# Antibody design against ribosomal protein uL30: mutation notes

## The starting design and how it sat

The target was the large ribosomal subunit protein uL30 from Actinomycetota, possibly one domain of it. The binder was an antibody Fv. H: marks its heavy chain and L: its light chain, and residues are numbered sequentially along each chain. The structures and binding effects described here were all computed; none was measured in a laboratory.

Target sequence: MSGKLKVRQVKSQIGGNQSQRETLRSLGLRRIGHEVIKEDRPEIRGMVQTVAHLVTVEAISAAEAEDVQPRRPKNQ

Starting design: VH: EVQLVESGGGLVQPGGSLRLSCAASGFTISSYAIHWVRQAPGKGLEWVASISLFFDTTSYADSVKGRFTISADTSKNTAYLQMNSLRAEDTAVYYCARSPLFGEKIAIDYWGQGTLVTVSS VL: DIQMTQSPSSLSASVGDRVTITCRASQSIGDLLAWYQQKPGKAPKLLIYSASSLASGVPSRFSGSRSGTDFTLTISSLQPEDFATYYCQQVDLNGGILLTFGQGTKVEIK

Here is the predicted structure of the unmutated complex.
């Protein structure tokens, strides 16, 4: 049973190299303040390491991940 | 309070082995990168090795690859440096250090006080 | 591997002087550069992270800047406690955690 990673972009990709920009894009991070939830897998951790200075990361349980994922649009 | 305490230094002959320990307190080593940095007498700082348990990575300076192994034991909150095939040029004070894993503050924020390794006939 | 060329190797200065120390990276490293101060017989102490950000508890007379691959540590008005050796250090996060230090700059009393 694998947990999840909550990854938040905290620094701009401006001034970063192409590898860093491509990695942020592949993670789904587009600007400061974006958060994404990813499977806690070796390849994801490797991507995060490449941009570690641009993000913060929190390992979270599957239950906690349900609380932070984007809500579906509803008549609410 | 954050502390890093090195131990295990001493006098050893060329070709010998020595294991250094870095006992951490005030933080969990799995949440940081741990580094070994050495300083030969009268010389500058030289990075030796790093471990990140979060990223499951170890990294080594070219001068020590194949001879030194960095490891960690989370149950003891301790990092280690196994030094094999020691040479006279490995003589130095060895510092244990930590850095955050993420964000703009990736830099060594705490250092131990060092342990002296002397490799001499 | 990334090389860090630090200059000068040493300098002499008086209390009150403005001191400038330079590091050049052999390739682009962005802002992933730190500065450390080391006094004899002591472990190094962090001064600057991310090229220009002041570490906690470090006096405001210390500052860092970057122009391309050239990085500068400035002490605006040297104090008696600032006589020490200073090191720059970069981090390479691609495929690992690799550190490189400059060779150091010894700041001595004139």
């Amino acid at each position: 049973m694998s947990g999840k990673l909550k990854v938040r972009q905290v620094k701009s990709q401006i001034g970063g190299n192409q590898s860093q920009r491509e990695t942020l894009r592949s993670l789904g991070l587009r600007r400061i303040g974006h958060e994404v939830i990813k499977e806690d897998r070796p390849e994801i951790r490797g991507m995060v390491q490449t941009v570690a200075h641009l993000v913060t990361v929190e390992a979270i349980s599957a239950a906690e991940a349900e609380d932070v994922q984007p809500r579906r649009p509803k008549n609410q | 309070e954050v502390q890093l305490v090195e131990s295990g230094g001493g006098l050893v002959q060329p070709g010998g082995s020595l294991r250094l320990s870095c006992a951490a307190s005030g933080f969990t080593i799995s949440s940081y990168a741990i580094h070994w940095v050495r300083q030969a007498p009268g010389k500058g700082l030289e990075w030796v090795a790093s471990i990140s348990l979060f990223f499951d990575t170890t990294s080594y300076a070219d001068s020590v690859k194949g001879r030194f192994t960095i490891s960690a034991d989370t149950s003891k909150n301790t990092a280690y440096l196994q030094m094999n095939s020691l040479r006279a040029e490995d003589t130095a004070v060895y510092y244990c250090a930590r850095s955050p894993l993420f964000g703009e503050k990736i830099a060594i924020d705490y250092w131990g006080q060092g342990t002296l390794v002397t490799v001499s006939s | 591997d990334i090389q860090m060329t630090q200059s000068p190797s040493s300098l002499s200065a008086s209390v009150g002087d403005r001191v400038t120390i330079t590091c050049r990276a052999s390739q682009s490293i962005g802002d992933l550069l730190a500065w450390y101060q080391q006094k004899p017989g002591k472990a190094p102490k962090l001064l600057i992270y991310s090229a220009s950000s002041l570490a906690s508890g470090v006096p405001s007379r210390f500052s860092g800047s970057r122009s391309g691959t050239d990085f500068t540590l400035t002490i605006s008005s040297l104090q008696p406690e600032d006589f020490a050796t200073y090191y720059c250090q970069q981090v390479d996060l691609n495929g690992g955690i690799l550190l490189t230090f400059g060779q150091g700059t010894k700041v001595e009393i004139k």

In the starting model, the antibody sat over a target helix (Arg45 to His53), the neighbouring strand (Val55 to Val57) and a loop containing Lys11. In CDR-H2, H:Phe54 packed on target Arg45 and hydrogen-bonded to it through its backbone, while H:Phe55 lay against target Arg45, Val48 and Gln49. In CDR-H3, H:Phe102 packed on target Val48, Thr56 and Val57, H:Gly103 paired backbone to backbone with target Ala52 and Val55, and H:Ile106 packed on target Ala52 and His53.

The light chain held the other side. L:Asp31 formed a salt bridge with target Lys11, and L:Ser50 hydrogen-bonded to the same lysine. L:Leu32 and L:Leu93 packed on target His53, and the backbone of L:Gly96 hydrogen-bonded to target Gln49.

Each design below carried one or two mutations and was compared with the template, the best-ranked design up to that point.

## H:F54T with H:F55L

Both mutations fell in CDR-H2. H:Phe54 covered target Arg45 and bonded to it through its backbone; H:Phe55 packed on target Arg45, Val48 and Gln49. Threonine and leucine took their places.

The pair was predicted to be severely damaging, and the template stayed unchanged. The model no longer placed the antibody with confidence, so no new contacts could be read. A likely reason is the loss of two large aromatic side chains at once, though the pair cannot show which loss mattered more.

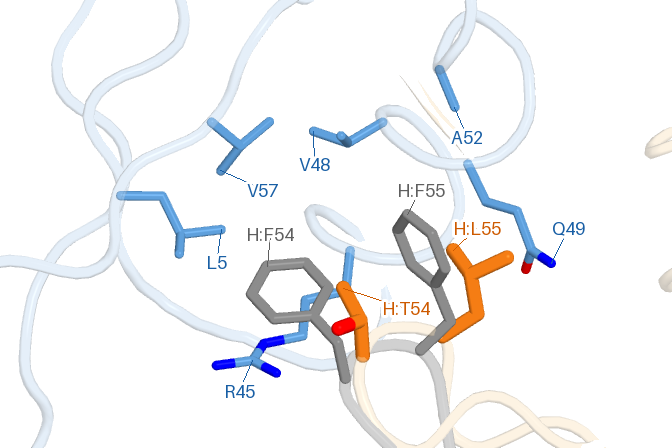
H:F54T and H:F55L laid onto the earlier design's pose, with target Leu5, Arg45, Val48, Gln49, Ala52 and Val57; old side chains are gray, new ones orange and target residues blue. Throughout, dashed lines are the polar contacts of just the one model drawn; the text follows the consensus of the predictions, so the two can differ.

## L:L32M

L:Leu32, in CDR-L1, packed on target His53. Methionine replaced it, one flexible hydrophobic side chain for another.

The mutation was predicted to be neutral, so the template was kept. L:Met32 still packed on target His53, and H:Phe102 additionally reached target Ala52. The similar size and polarity of the two side chains probably explain the small effect.

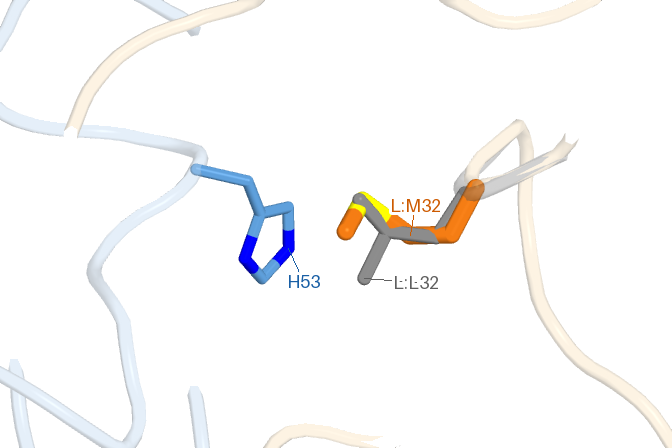
L:L32M beside target His53.

## H:F55N with L:D31E

H:Phe55 packed on target Arg45, Val48 and Gln49, and L:Asp31 held target Lys11 in a salt bridge. Asparagine went in at the first position and glutamate at the second.

This design ranked worse and was not carried forward. L:Glu31 kept the salt bridge, whereas H:Asn55 touched target Arg45 and Gln49 but no longer Val48. H:Phe54 picked up target Val48 instead, and H:Phe102 exchanged target Thr56 for Ala52. The small, polar asparagine was probably a poor substitute for phenylalanine beside a valine, although a contribution from L:D31E cannot be excluded.

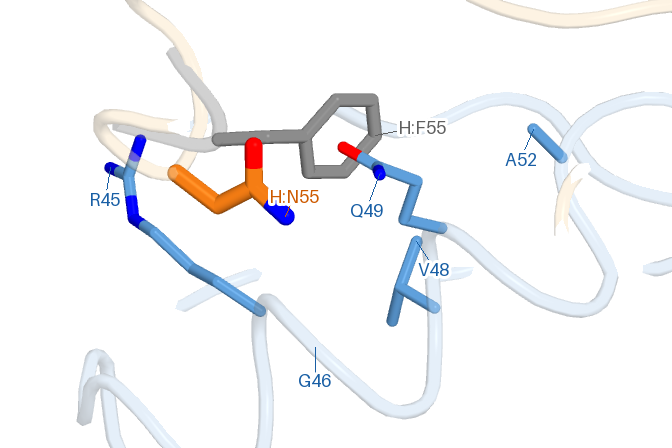
H:F55N near target Arg45, Gly46, Val48, Gln49 and Ala52.

## H:F55I with L:L93H

Here H:Phe55, with the same three contacts, became isoleucine. L:Leu93, a CDR-L3 residue packed on target His53, became histidine.

The modelled interface deteriorated sharply, and the template stood. H:Ile55 lost target Val48 while keeping Arg45 and Gln49. L:His93 still packed on target His53, but the hydrogen bond from L:Ser50 to target Lys11 disappeared. Isoleucine is hydrophobic but smaller than phenylalanine and not aromatic, which may have cost coverage; the share owed to L:L93H is unknown.

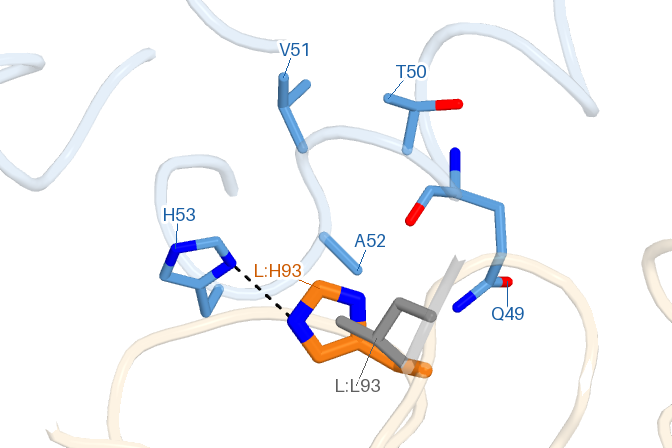
L:L93H near target Gln49, Thr50, Val51, Ala52 and His53.

## H:F54Y with L:G96K

H:Phe54 packed on target Arg45 and bonded to it through its backbone. The backbone of L:Gly96, in CDR-L3, hydrogen-bonded to target Gln49. The mutations introduced tyrosine and lysine.

Together they were predicted to be tolerated, with no real change in rank, and the template remained as it was. H:Tyr54 kept both contacts with target Arg45, as might be expected of another large aromatic. L:Lys96 had only marginal contact with target Gln49, but H:Thr57 gained a hydrogen bond to that glutamine, which may have offset the loss.

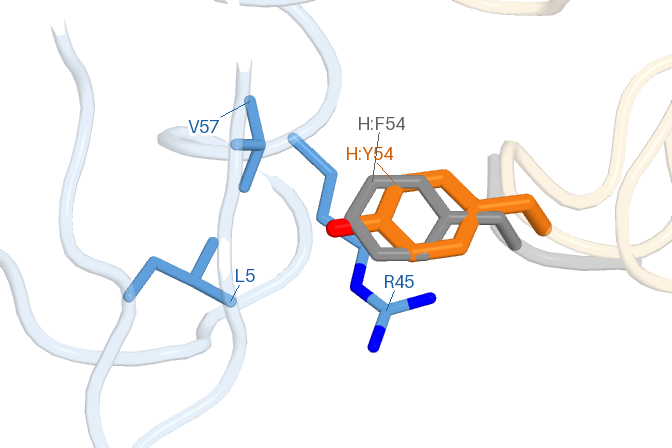
H:F54Y beside target Leu5, Arg45 and Val57.

## L:L32N with L:G95D

L:Leu32 packed on target His53, while L:Gly95 in CDR-L3 had no steady contact with the target. Asparagine and aspartate replaced them.

This design ranked better, and both mutations were carried into the template. L:Asn32 packed on target His53 and also hydrogen-bonded to it, a polar match that leucine could not offer. L:Asp95 still made no steady contact. Elsewhere, the backbone of L:Leu93 gained hydrogen bonds to target Gln49 and His53 as its side-chain packing on His53 was lost. H:Phe55 let go of target Arg45, and L:Ser50 lost its bond to Lys11. The new bond at L:Asn32 is a plausible source of the gain, but the two mutations were not separated.

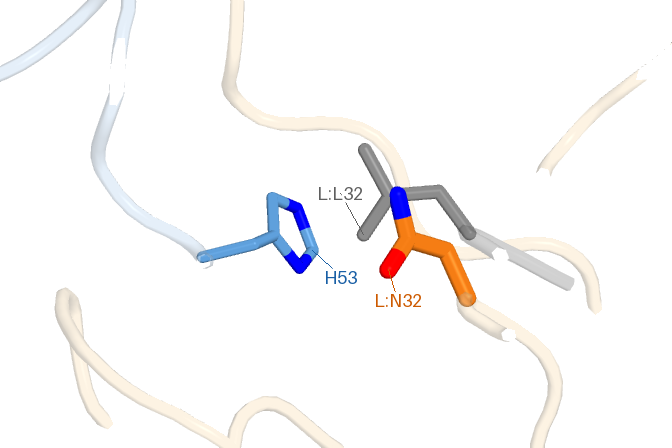
L:L32N beside target His53.

## H:F55I with L:D31N

In the new template, H:Phe55 packed on target Val48, Gln49 and Ala52, and L:Asp31 kept its salt bridge with target Lys11. Isoleucine and asparagine were introduced.

The combination was predicted to be highly damaging and was dropped. No reliable pose emerged, leaving the new contacts unknown. Asparagine carries no charge and so cannot form a salt bridge with lysine; that loss and the smaller side chain at H:55 could each have contributed.

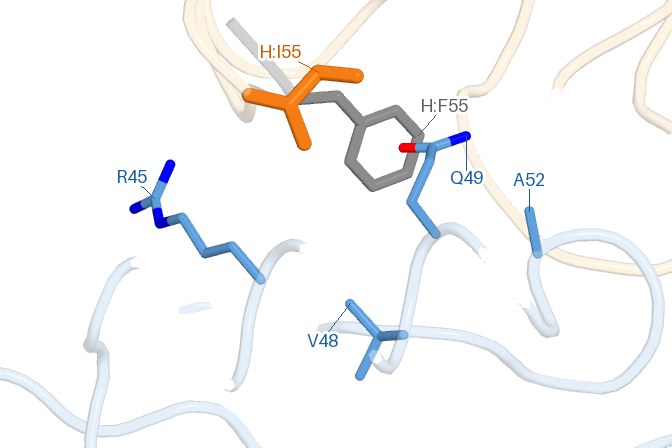
H:F55I near target Arg45, Val48, Gln49 and Ala52.

## H:F55E

This mutation stood alone: H:Phe55, packed on target Val48, Gln49 and Ala52, became glutamate.

It ranked far worse, leaving the template untouched. The model again gave no trustworthy placement. With nothing else altered, the predicted harm belongs to this substitution, probably because a negative charge is poorly suited to a spot lined by valine and alanine.

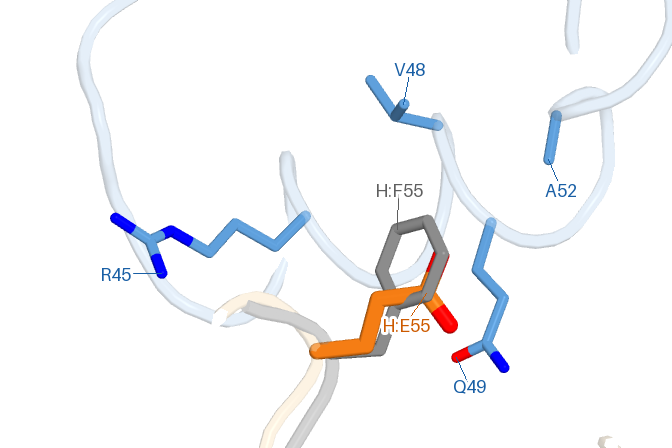
H:F55E laid onto the earlier design's pose, near target Arg45, Val48, Gln49 and Ala52.

## H:F55Y

The same phenylalanine, with the same three contacts, was next replaced by tyrosine, again as a single mutation.

The change was predicted to be advantageous, and H:Tyr55 joined the template. It packed on target Val48 and Gln49 but not Ala52, which H:Phe102 now covered while giving up Val48. Tyrosine preserves the aromatic ring and adds a polar hydroxyl, which may suit a site where a valine and a glutamine lie side by side. No new hydrogen bond appeared, so the contacts only partly explain the gain.

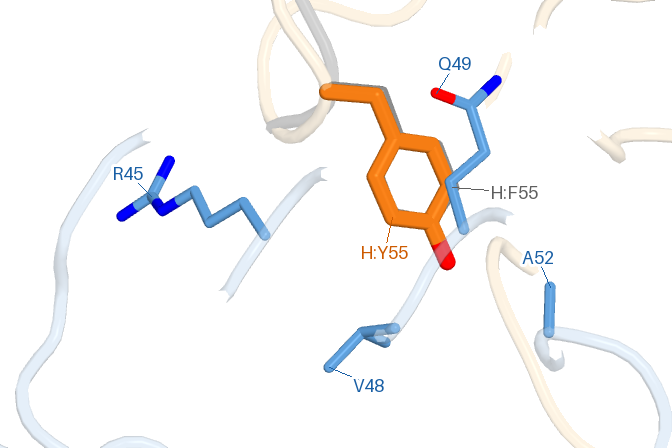
H:F55Y near target Arg45, Val48, Gln49 and Ala52.

## H:L101F with L:D92S

H:Leu101 in CDR-H3 only grazed target Ala52, and L:Asp92 in CDR-L3 had equally slight contact with target His53. Phenylalanine and serine replaced them.

The pair was predicted to be very harmful, and neither mutation was kept. The pose became uncertain. Such minor contacts in the template do not explain so large a drop, and the two effects cannot be told apart.

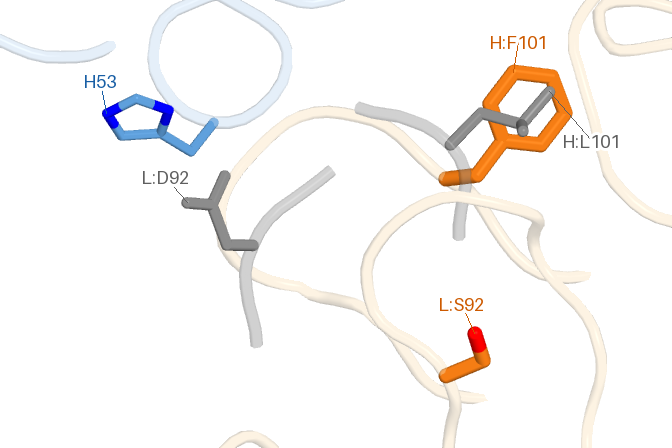
H:L101F and L:D92S, with target His53.

## H:F102L with L:D95Y

H:Phe102 packed on target Ala52, Thr56 and Val57, and L:Asp95 had no steady target contact. The mutations were to leucine and tyrosine.

The modelled interface deteriorated badly, and the template was retained. No dependable pose was found. Leucine is smaller than phenylalanine and lacks its ring, which may have weakened the CDR-H3 packing, but the bulky L:Tyr95 could also have been at fault.

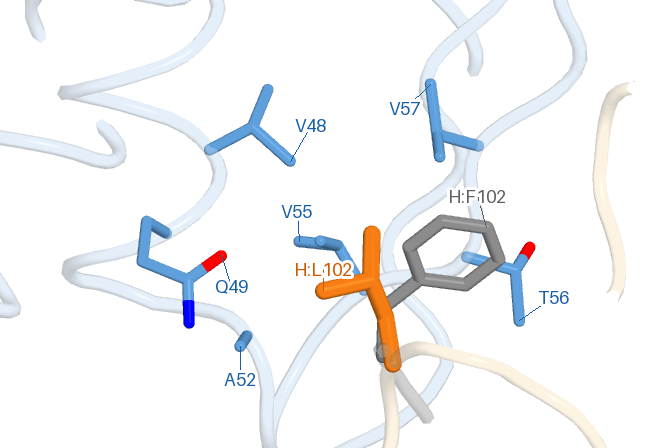
H:F102L near target Val48, Gln49, Ala52, Val55, Thr56 and Val57.

## H:Y55H with L:D31T

H:Tyr55 packed on target Val48 and Gln49, and L:Asp31 paired with target Lys11. Histidine and threonine were substituted.

This design ranked far worse and went no further. Its binding pose could not be modelled with confidence. Threonine has no charge to offer the lysine, and histidine, though aromatic, is smaller and more polar than tyrosine; either change could have done the damage.

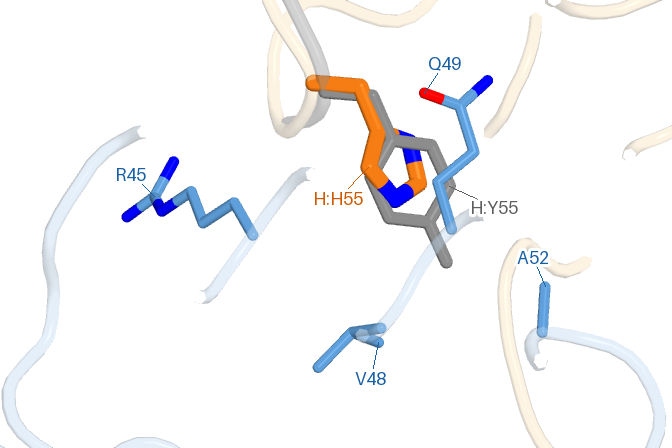
H:Y55H laid onto the earlier design's pose, near target Arg45, Val48, Gln49 and Ala52.

## H:Y55L with H:T57I

Again H:Tyr55 covered target Val48 and Gln49, while nearby H:Thr57 made only slight contact with Gln49. They became leucine and isoleucine.

The pair was predicted to be strongly damaging, so the template did not change. H:Leu55 kept target Gln49 but lost Val48, and H:Ile57 still barely met Gln49. H:Phe54 gained target Val57, and H:Phe102 gained Val48 and Val55 but lost Thr56. A backbone hydrogen bond from L:Val91 to target His53 also vanished. Leucine's smaller, non-aromatic side chain probably filled the H:55 site less well, with the part played by H:T57I unresolved.

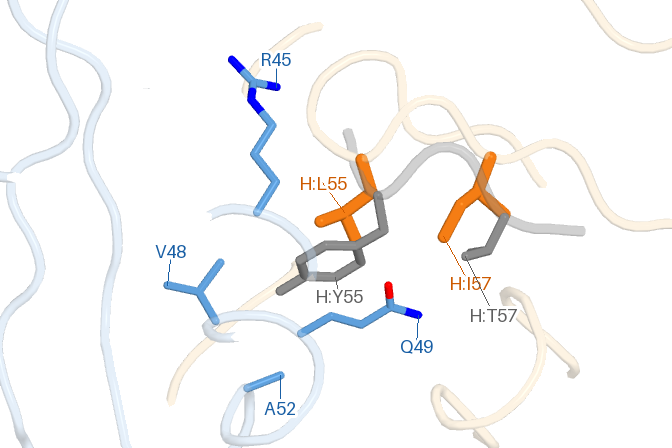
H:Y55L and H:T57I near target Arg45, Val48, Gln49 and Ala52.

## H:F102W with L:N94S

H:Phe102 packed on target Ala52, Thr56 and Val57, and L:Asn94 packed on target Thr50. Tryptophan and serine took over.

The modelled interface improved, and both mutations entered the template. Each new residue touched the same target residues as its predecessor. Tryptophan's larger aromatic surface may have strengthened the packing, but the unchanged contact list does not prove it, and L:N94S may have helped.

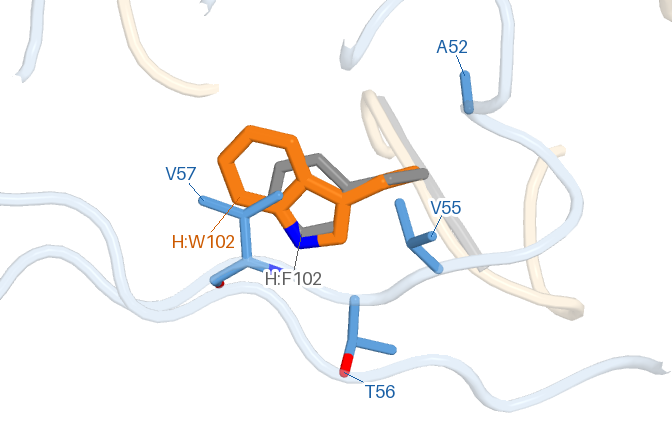
H:F102W beside target Ala52, Val55, Thr56 and Val57.

## L:V91S with L:L93W

Both residues lay in CDR-L3. L:Val91 had slight contact with target His53, and the backbone of L:Leu93 hydrogen-bonded to target Gln49 and His53. Serine and tryptophan replaced them.

The pair was predicted to be severely harmful and was rejected. The model lost its confident placement. The much bulkier tryptophan may have disturbed the loop whose backbone made those bonds, though L:V91S could also have contributed.

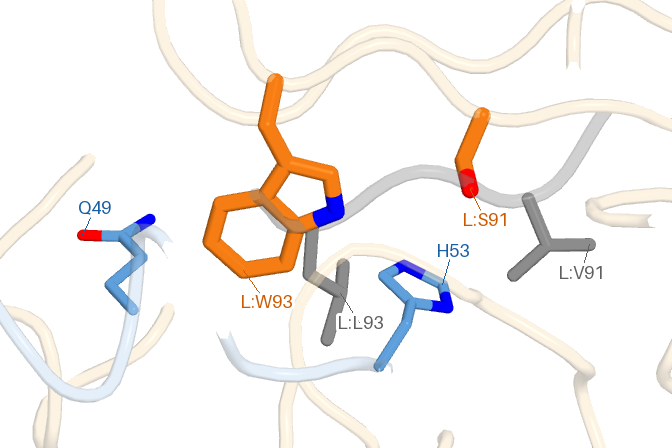
L:V91S and L:L93W laid onto the earlier design's pose, near target Gln49 and His53.

## The final design

The best-ranked design was therefore the template carrying H:F55Y, H:F102W, L:L32N, L:N94S and L:G95D. It ranked far better than the starting design, and its interface was modelled with confidence. H:Phe54, never replaced in the template, now packed on target Leu5 as well as Arg45.

Final design: VH: EVQLVESGGGLVQPGGSLRLSCAASGFTISSYAIHWVRQAPGKGLEWVASISLFYDTTSYADSVKGRFTISADTSKNTAYLQMNSLRAEDTAVYYCARSPLWGEKIAIDYWGQGTLVTVSS VL: DIQMTQSPSSLSASVGDRVTITCRASQSIGDNLAWYQQKPGKAPKLLIYSASSLASGVPSRFSGSRSGTDFTLTISSLQPEDFATYYCQQVDLSDGILLTFGQGTKVEIK

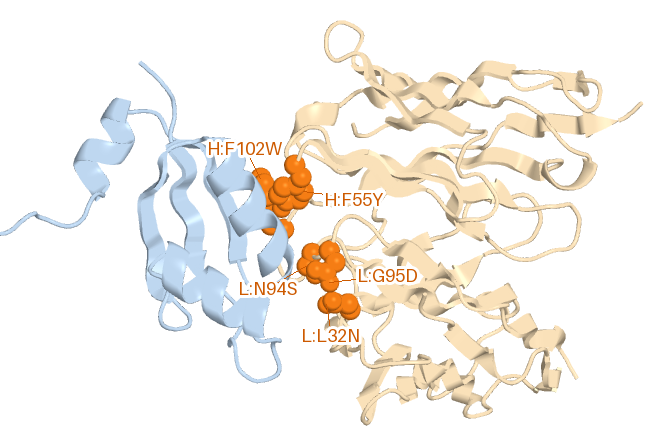
The whole final complex, with the target in pale blue, the binder in pale orange and the side chains that differ from the start as orange spheres.

## What this target wants from a binder

The predictions favor a large aromatic at H:55, over target Val48 and Gln49. Tyrosine ranked above phenylalanine, and glutamate was clearly harmful by itself. Asparagine, isoleucine, leucine and histidine all appeared in designs that lost rank, but always beside another mutation.

At H:102, against target Ala52, Thr56 and Val57, a broad aromatic also looks best. Tryptophan appeared in an improved design and leucine in a failed one, each with a partner mutation. H:54, next to target Arg45, accepted tyrosine in place of phenylalanine; threonine was tried only in a failed pair.

On the light chain, an acidic residue at L:31 is the sensible choice for target Lys11. Glutamate kept the salt bridge, and both designs with an uncharged residue there failed, though each also altered H:55. At L:32, facing target His53, methionine matched leucine, and asparagine came with an improvement shared with L:G95D.

Finally, the predictions advise caution in CDR-L3 around L:91 to L:93, where the paired changes tested all ranked far worse, and against shrinking or charging the aromatic contact at H:55.